# Swapping residues in a minibinder for a CarD-like protein

The target is a CarD-like/TRCF RNAP-interacting domain-containing protein from Bacteroidota.

Target sequence: MKIQTGDIFSIKTNKGYGFIQYVENIEVFGEYVRILAPIKAEKNITQSEIDEMERWNIYFPLKIAHRRKIVDFIGKYELPSNYVAHENVRTEHNIRGEHLGWRIVNRKTLAAEFKKKLDEKDLKLSPHGIFNDTLIIEYLESDWKLENWR

Starting binder, our first parent sequence: QNDKQYVKDIAKMMVQAALFSDDPKKAFKKAVKAFKKILPKNKDLKPLYKEQQKQFKEGMKQIKKYEKERKKQ

Here is the predicted structure of the unmutated complex.
Amino acid sequence: MKIQTGDIFSIKTNKGYGFIQYVENIEVFGEYVRILAPIKAEKNITQSEIDEMERWNIYFPLKIAHRRKIVDFIGKYELPSNYVAHENVRTEHNIRGEHLGWRIVNRKTLAAEFKKKLDEKDLKLSPHGIFNDTLIIEYLESDWKLENWR
Amino acid sequence: QNDKQYVKDIAKMMVQAALFSDDPKKAFKKAVKAFKKILPKNKDLKPLYKEQQKQFKEGMKQIKKYEKERKKQ
């Protein structure tokens, strides 16, 4: 299956189905996605629901997950109007388990800035990382939020 | 604290992306090629070349170990 920008997939959780939208492929890290807000009893979603703000963006091996039947293809949809994924992302700067601060990373260039403490604008930035299905499911089931990751 | 840890973290991410694919060696070659396009814009990442090779070799070793253990079952 060729995955196209805007394509929607469902992922089953203990609270219902979550939804994942394909954004783009980044050659260094693979498929970049939106983790959508709704969790629903049925595997259906409307463009109106897709147009709501995503929970976060992440790299996720979506094509592999679909082939392994971890996610189900729902349909071809659009990204929200004028959608542009944040150019910056963030990651914890930890050494031997000690949290020392944060790095603000440009997704495209990998340039990074160290910050001991996040600004308010930084709280909107998604993780710079690759999630597997287990972690996506755990974060959906626990209602993990970017603003609480500080 | 230092750029050394960032290089390790980025290398881990690149390697994980490749190892999650159906053909890790092919995927890793593509990732390295794409990284070469980024390097002129971010010289601080030059040590990543050696680090990603090191981590990829270790990851492939772990895959082979897993496959060997699975066949014993």

Every structure and binding effect here is inferred by computation rather than observed in an experiment.

## D3I+A31Y

Problem: Does D3I+A31Y weaken predicted binding?

Solution: No, binding looks unaffected, so the parent sequence stays. On the binder's second helix, Tyr31 keeps alanine's contact with target Val28 and also reaches Glu27, while binder Met14 loses Val28. On the first helix, Asp3 only grazes target Arg103, and Ile3 finds no lasting partner.

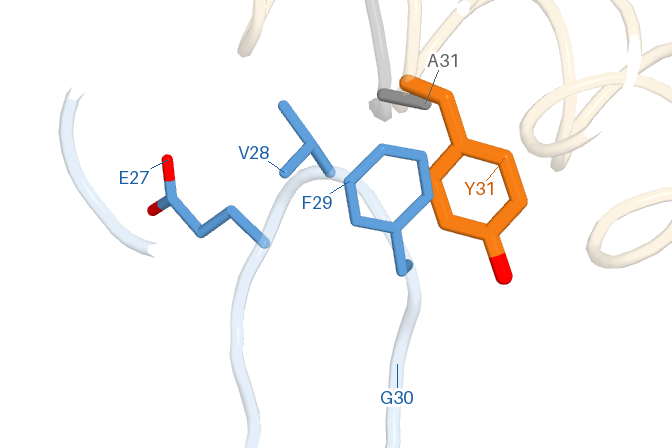
A31Y, with the old side chain in gray, the new one in orange, and target Glu27, Val28, Phe29 and Gly30 in blue. Here and below, any dashes link polar atoms that lie close in one sampled model; a bond that most other predictions lack is treated as absent in the text.

## M13I+I38H

Problem: Does M13I+I38H strengthen binding to the target?

Solution: No, predicted binding gets much weaker. Met13, on the binder's first helix, nestles among target Phe29, Tyr59, His128, Gly129 and Ile130. The shorter, branched isoleucine misses Tyr59. On the second helix, Ile38 rests against target Thr109, whereas His38 merely brushes Glu27 and Val28. Either loss could contribute.

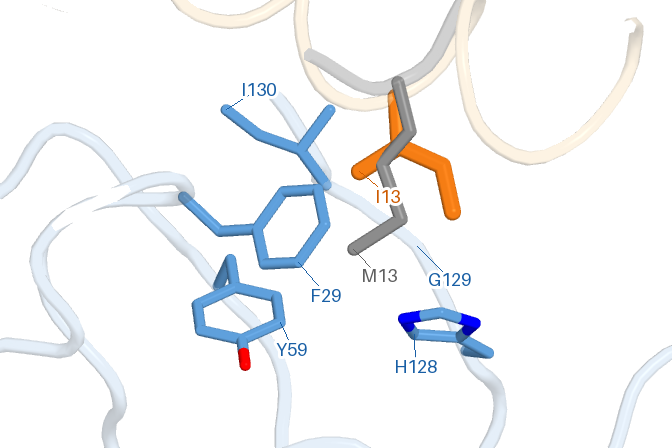
M13I among target Phe29, Tyr59, His128, Gly129 and Ile130.

## Q1S+M13I

Problem: Is predicted binding worse or better with Q1S+M13I?

Solution: Worse. Binder position 1 has no stable contact before or after, while Ile13 loses target Tyr59 and Ile130. This suggests that methionine's long, flexible chain fills the site better.

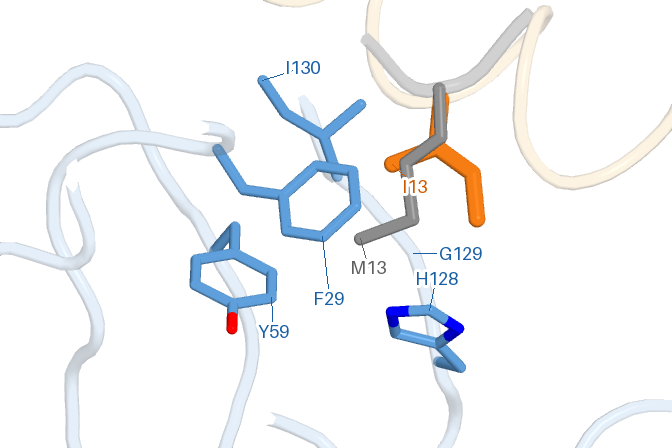
M13I beside target Phe29, Tyr59 and His128 through Ile130.

## A17K

Problem: Relative to the parent sequence, would A17K be expected to raise or lower binding?

Solution: Lower it, most likely. Binder Ala17 sits against target Phe29. Lysine also reaches Val28 and Ile130, but binder Phe20 loses target Pro61 and binder Ala31 loses Val28. A long, charged side chain probably fits poorly among these hydrophobic neighbours.

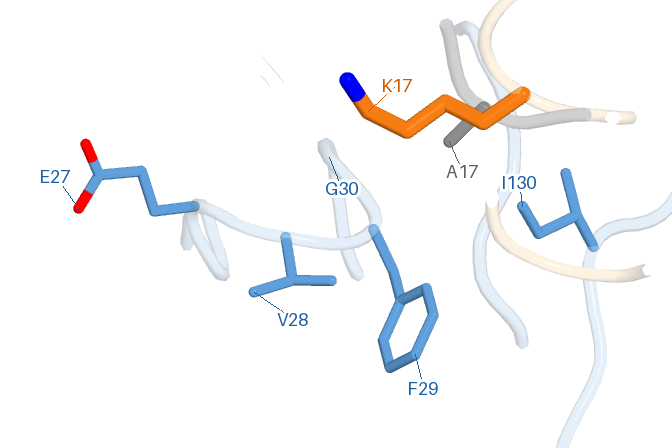
A17K with target Glu27 through Gly30 and Ile130.

## M13H+I38D

Problem: Is the M13H+I38D variant a tighter or a looser binder than the parent sequence?

Solution: Far looser, by prediction. Binder His13 lacks methionine's contacts with target Tyr59 and Ile130, and Asp38 gives up target Thr109 without finding a substitute. Both swaps make hydrophobic contact residues more polar, though their costs cannot be separated.

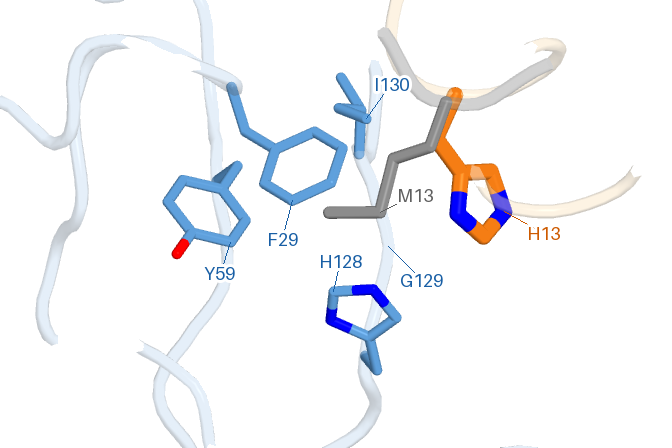
M13H among target Phe29, Tyr59 and His128 through Ile130.

## A31Y+L45I

Problem: What is the predicted effect of A31Y+L45I on complex formation?

Solution: It is essentially unaffected. Binder Tyr31 touches target Phe29 as well as Val28. In a binder loop, Ile45 drops leucine's contact with target Leu110, but binder Tyr6 and Phe35 now pack there, perhaps compensating.

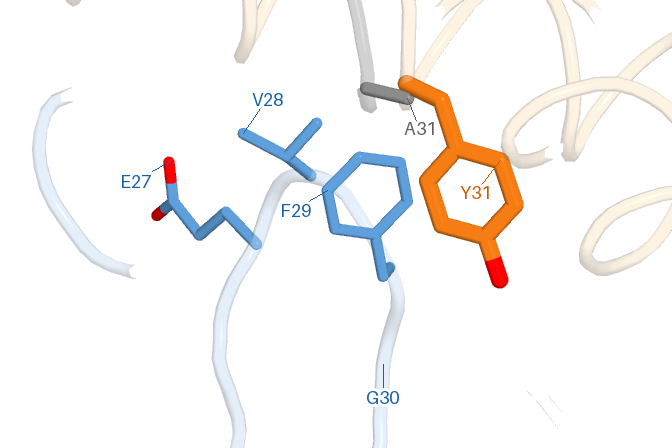
A31Y beside target Glu27 through Gly30.

## N2Y

Problem: Does N2Y weaken binding?

Solution: No, predicted binding looks unaffected. Binder Asn2's backbone hydrogen bond to target Arg103 disappears, and Tyr2 only skims Thr109, Leu110 and Ala111. A new salt bridge from binder Asp9 to Arg103 may offset the loss.

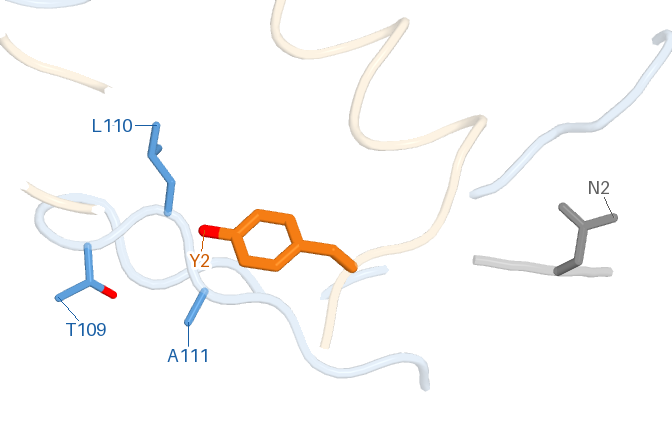
N2Y near target Thr109, Leu110 and Ala111, with the old binder overlaid on the new pose.

## Q1H

Problem: Does Q1H strengthen binding to the target?

Solution: No, computed binding stays about the same. Unlike glutamine, histidine at the binder's tip leans on target Phe114, but binder Asn2 loses its hydrogen bond to target Arg103. A contact at a flexible chain end may be worth little.

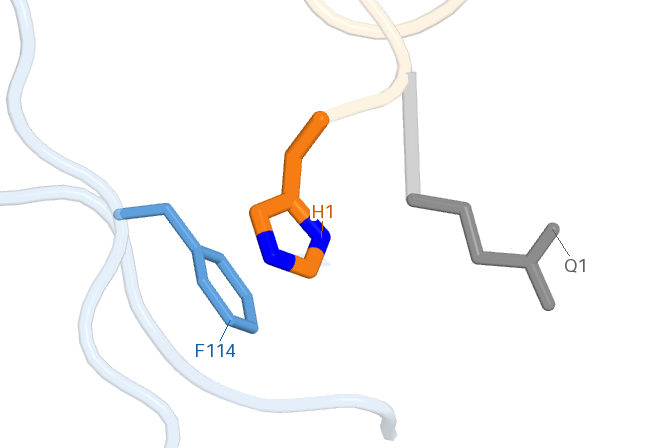
Q1H near target Phe114, with the old binder overlaid on the new pose.

## I38Y+N42W

Problem: Is modelled binding worse or better with I38Y+N42W?

Solution: Worse. The binder's loop residue Asn42 hydrogen-bonds to the backbone of target Leu110 and touches Ala111, and bulky tryptophan does neither. Binder position 38 shifts from target Thr109 to Leu110. Losing the small amide's bond is a plausible cost, although neither swap is tested alone.

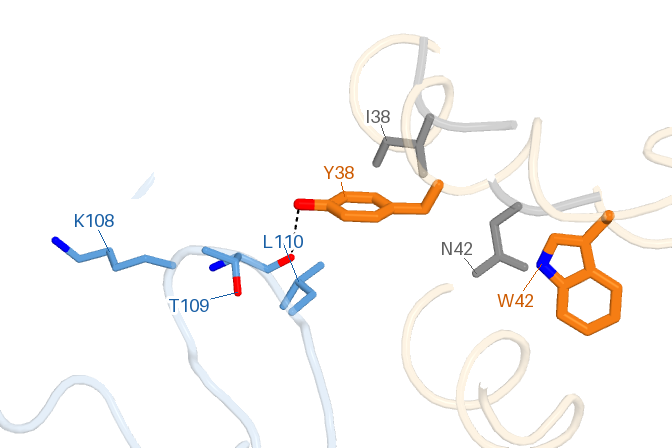
I38Y+N42W near target Lys108, Thr109 and Leu110, with the old binder overlaid on the new pose.

## Y6E+M13V

Problem: Would Y6E+M13V be expected to raise or lower binding?

Solution: Lower it, most likely by a lot. Tyr6, on the binder's first helix, lies against target Arg103, Val105 and Ala112 and hydrogen-bonds to the Leu110 backbone. Glutamate loses that bond and hardly reaches Arg103, despite their opposite charges. Binder Val13 falls short of target Tyr59 and Ile130, so two patches lose packing together.

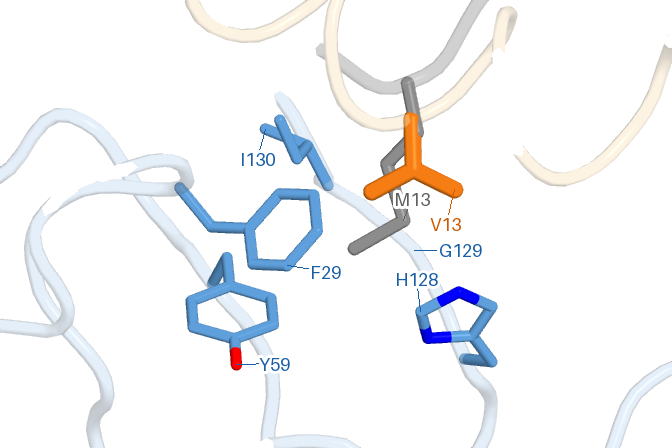
M13V among target Phe29, Tyr59 and His128 through Ile130.

## A31F

Problem: Is the A31F variant predicted to be a tighter or a looser binder?

Solution: Looser. Binder Phe31 touches only target Val28, as alanine does, while binder Met14 loses Val28. That loss also occurs in both Tyr31 designs without a net penalty, so the contacts do not explain this result.

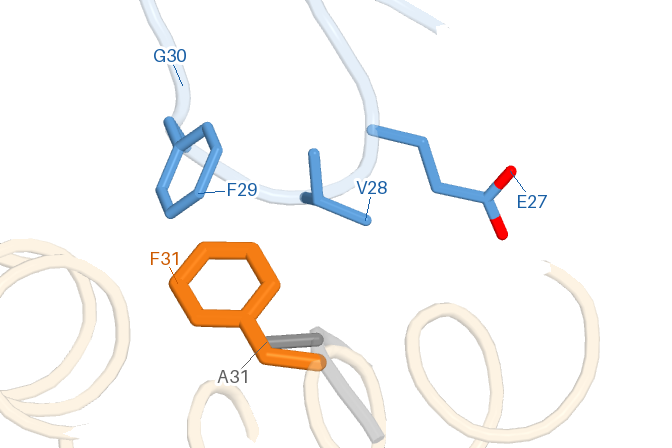
A31F beside target Glu27 through Gly30.

## M14H+Q16V

Problem: How does M14H+Q16V affect complex formation?

Solution: Complex formation is predicted to be disfavoured. Binder His14 keeps methionine's partners, target Val28 and Phe29, and binder position 16 only grazes target Ile130 either way. A polar ring may suit that greasy pair less well, but the contacts leave the cause open.

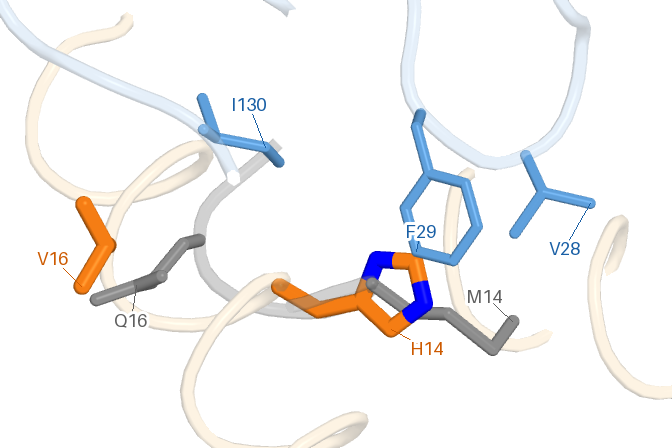
M14H+Q16V with target Val28, Phe29 and Ile130.

## Q1I+M14L

Problem: Does Q1I+M14L weaken predicted binding?

Solution: Yes, it does. Binder position 1 remains unengaged, and Leu14 still meets target Val28 and Phe29. However, binder Ala31 and Leu45 lose target Val28 and Leu110, respectively. Since leucine is also hydrophobic, methionine's shape may matter at position 14.

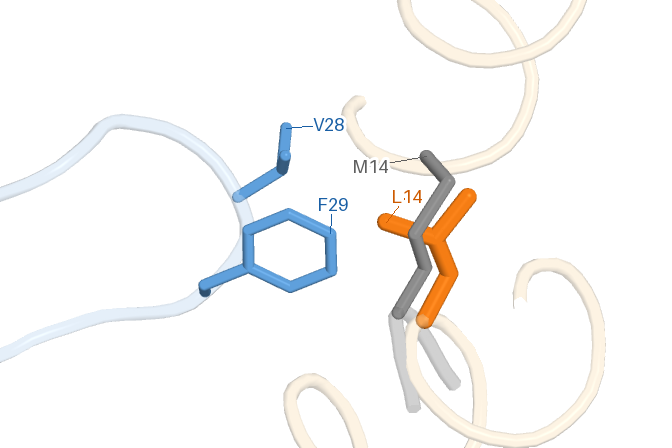
M14L beside target Val28 and Phe29.

## K25E+A31M

Problem: Does K25E+A31M strengthen binding to the target?

Solution: No, predicted binding stays about the same, and the starting binder is still the parent sequence. The charge reversal at binder position 25 has no steady target partner to affect, and Met31 simply keeps alanine's contact with target Val28.

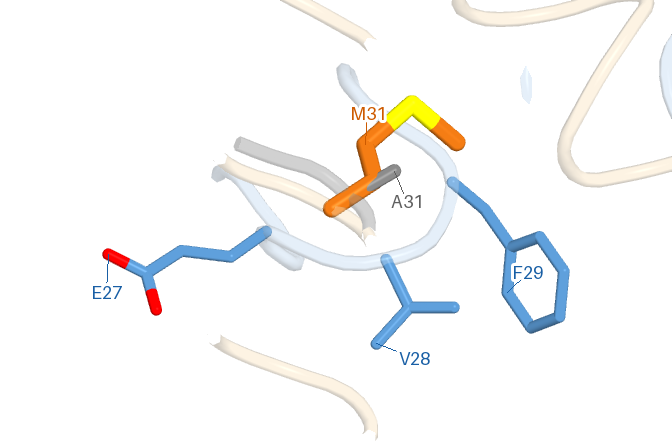
A31M beside target Glu27, Val28 and Phe29.

## Y6H

Problem: Is predicted binding worse or better with Y6H?

Solution: Better, and this design becomes the parent sequence. Binder His6 preserves tyrosine's packing against target Arg103, Val105 and Ala112, plus the hydrogen bond to the Leu110 backbone.

Elsewhere, binder Asp9 gains a salt bridge to target Arg103, while binder Ile10 and Phe20 reach target Phe29 and Asn132, respectively. Binder Asn2 and Leu45 let go of Arg103 and Leu110. The smaller ring may let the first helix settle more snugly.

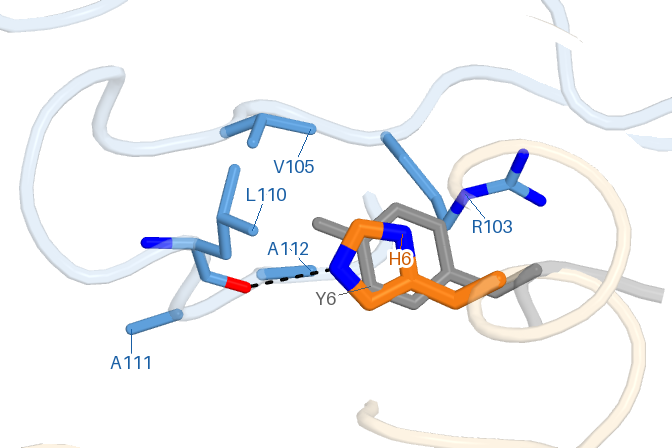
Y6H among target Arg103, Val105 and Leu110 through Ala112.

## D3M+D9H

Problem: Relative to the new parent sequence, would D3M+D9H be expected to raise or lower binding?

Solution: Raise it, most likely, and both swaps are kept. Binder position 9 trades its salt bridge with target Arg103 for a hydrogen bond to the His128 backbone. Binder position 3 stays peripheral, brushing target Ala112 instead of His93. The new bond may help secure the helix beside binder Met13's site, but neither swap can take sole credit.

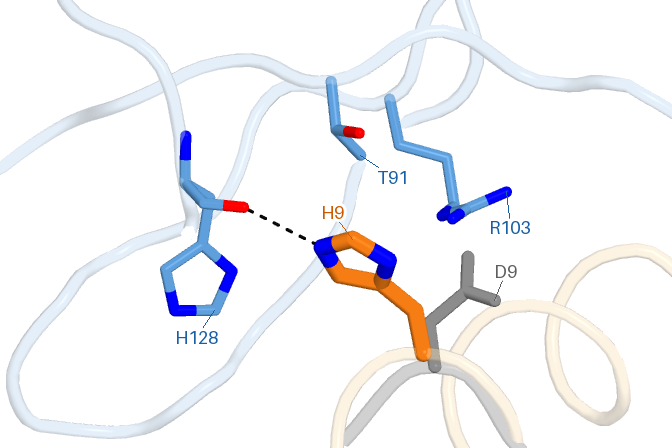
D9H with target Thr91, Arg103 and His128.

## D3M+Y6H+D9H

The best design overall carries these three swaps. It is predicted to bind far better than the starting binder, with a confidently modelled interface.

Final sequence: QNMKQHVKHIAKMMVQAALFSDDPKKAFKKAVKAFKKILPKNKDLKPLYKEQQKQFKEGMKQIKKYEKERKKQ

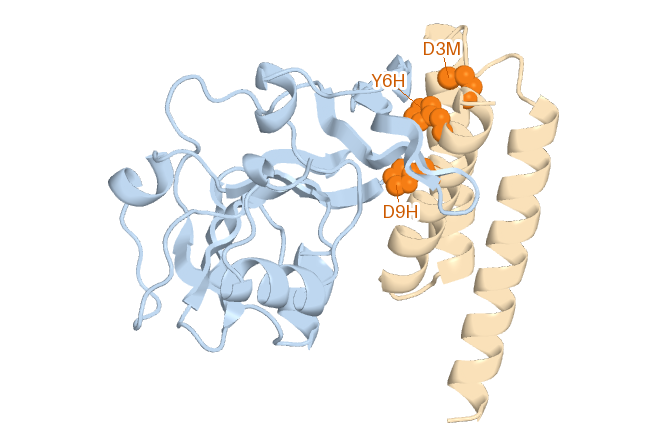
The final complex, with the target in pale blue, the binder in pale orange and the D3M+Y6H+D9H side chains as orange spheres.

## What this target wants from a binder

The predictions favour a hydrophobic centre on the binder's first helix: Met13 reaching target Tyr59, Met14 covering target Val28 and Phe29, and a small Ala17 against Phe29. Binder Phe20, never swapped, extends this patch to target Pro61 and Ile130.

Alongside it, they favour compact side chains that hydrogen-bond to the target's backbone: binder His6 and Asn42 to Leu110, and His9 to His128. Only His6 is supported by a single swap, and His9 arrives together with Met3. Binder Ile38, against target Thr109 and Leu110, looks worth keeping, though it is only ever changed alongside another residue.

The predictions argue against branched or polar replacements for binder Met13 and Met14, lysine at 17 and phenylalanine at 31. Designs that lose the backbone bond from position 6 or 42 also fare poorly. Extra contacts from positions 1 and 31 bring no computed gain, so fit appears to matter more than touching more of the target.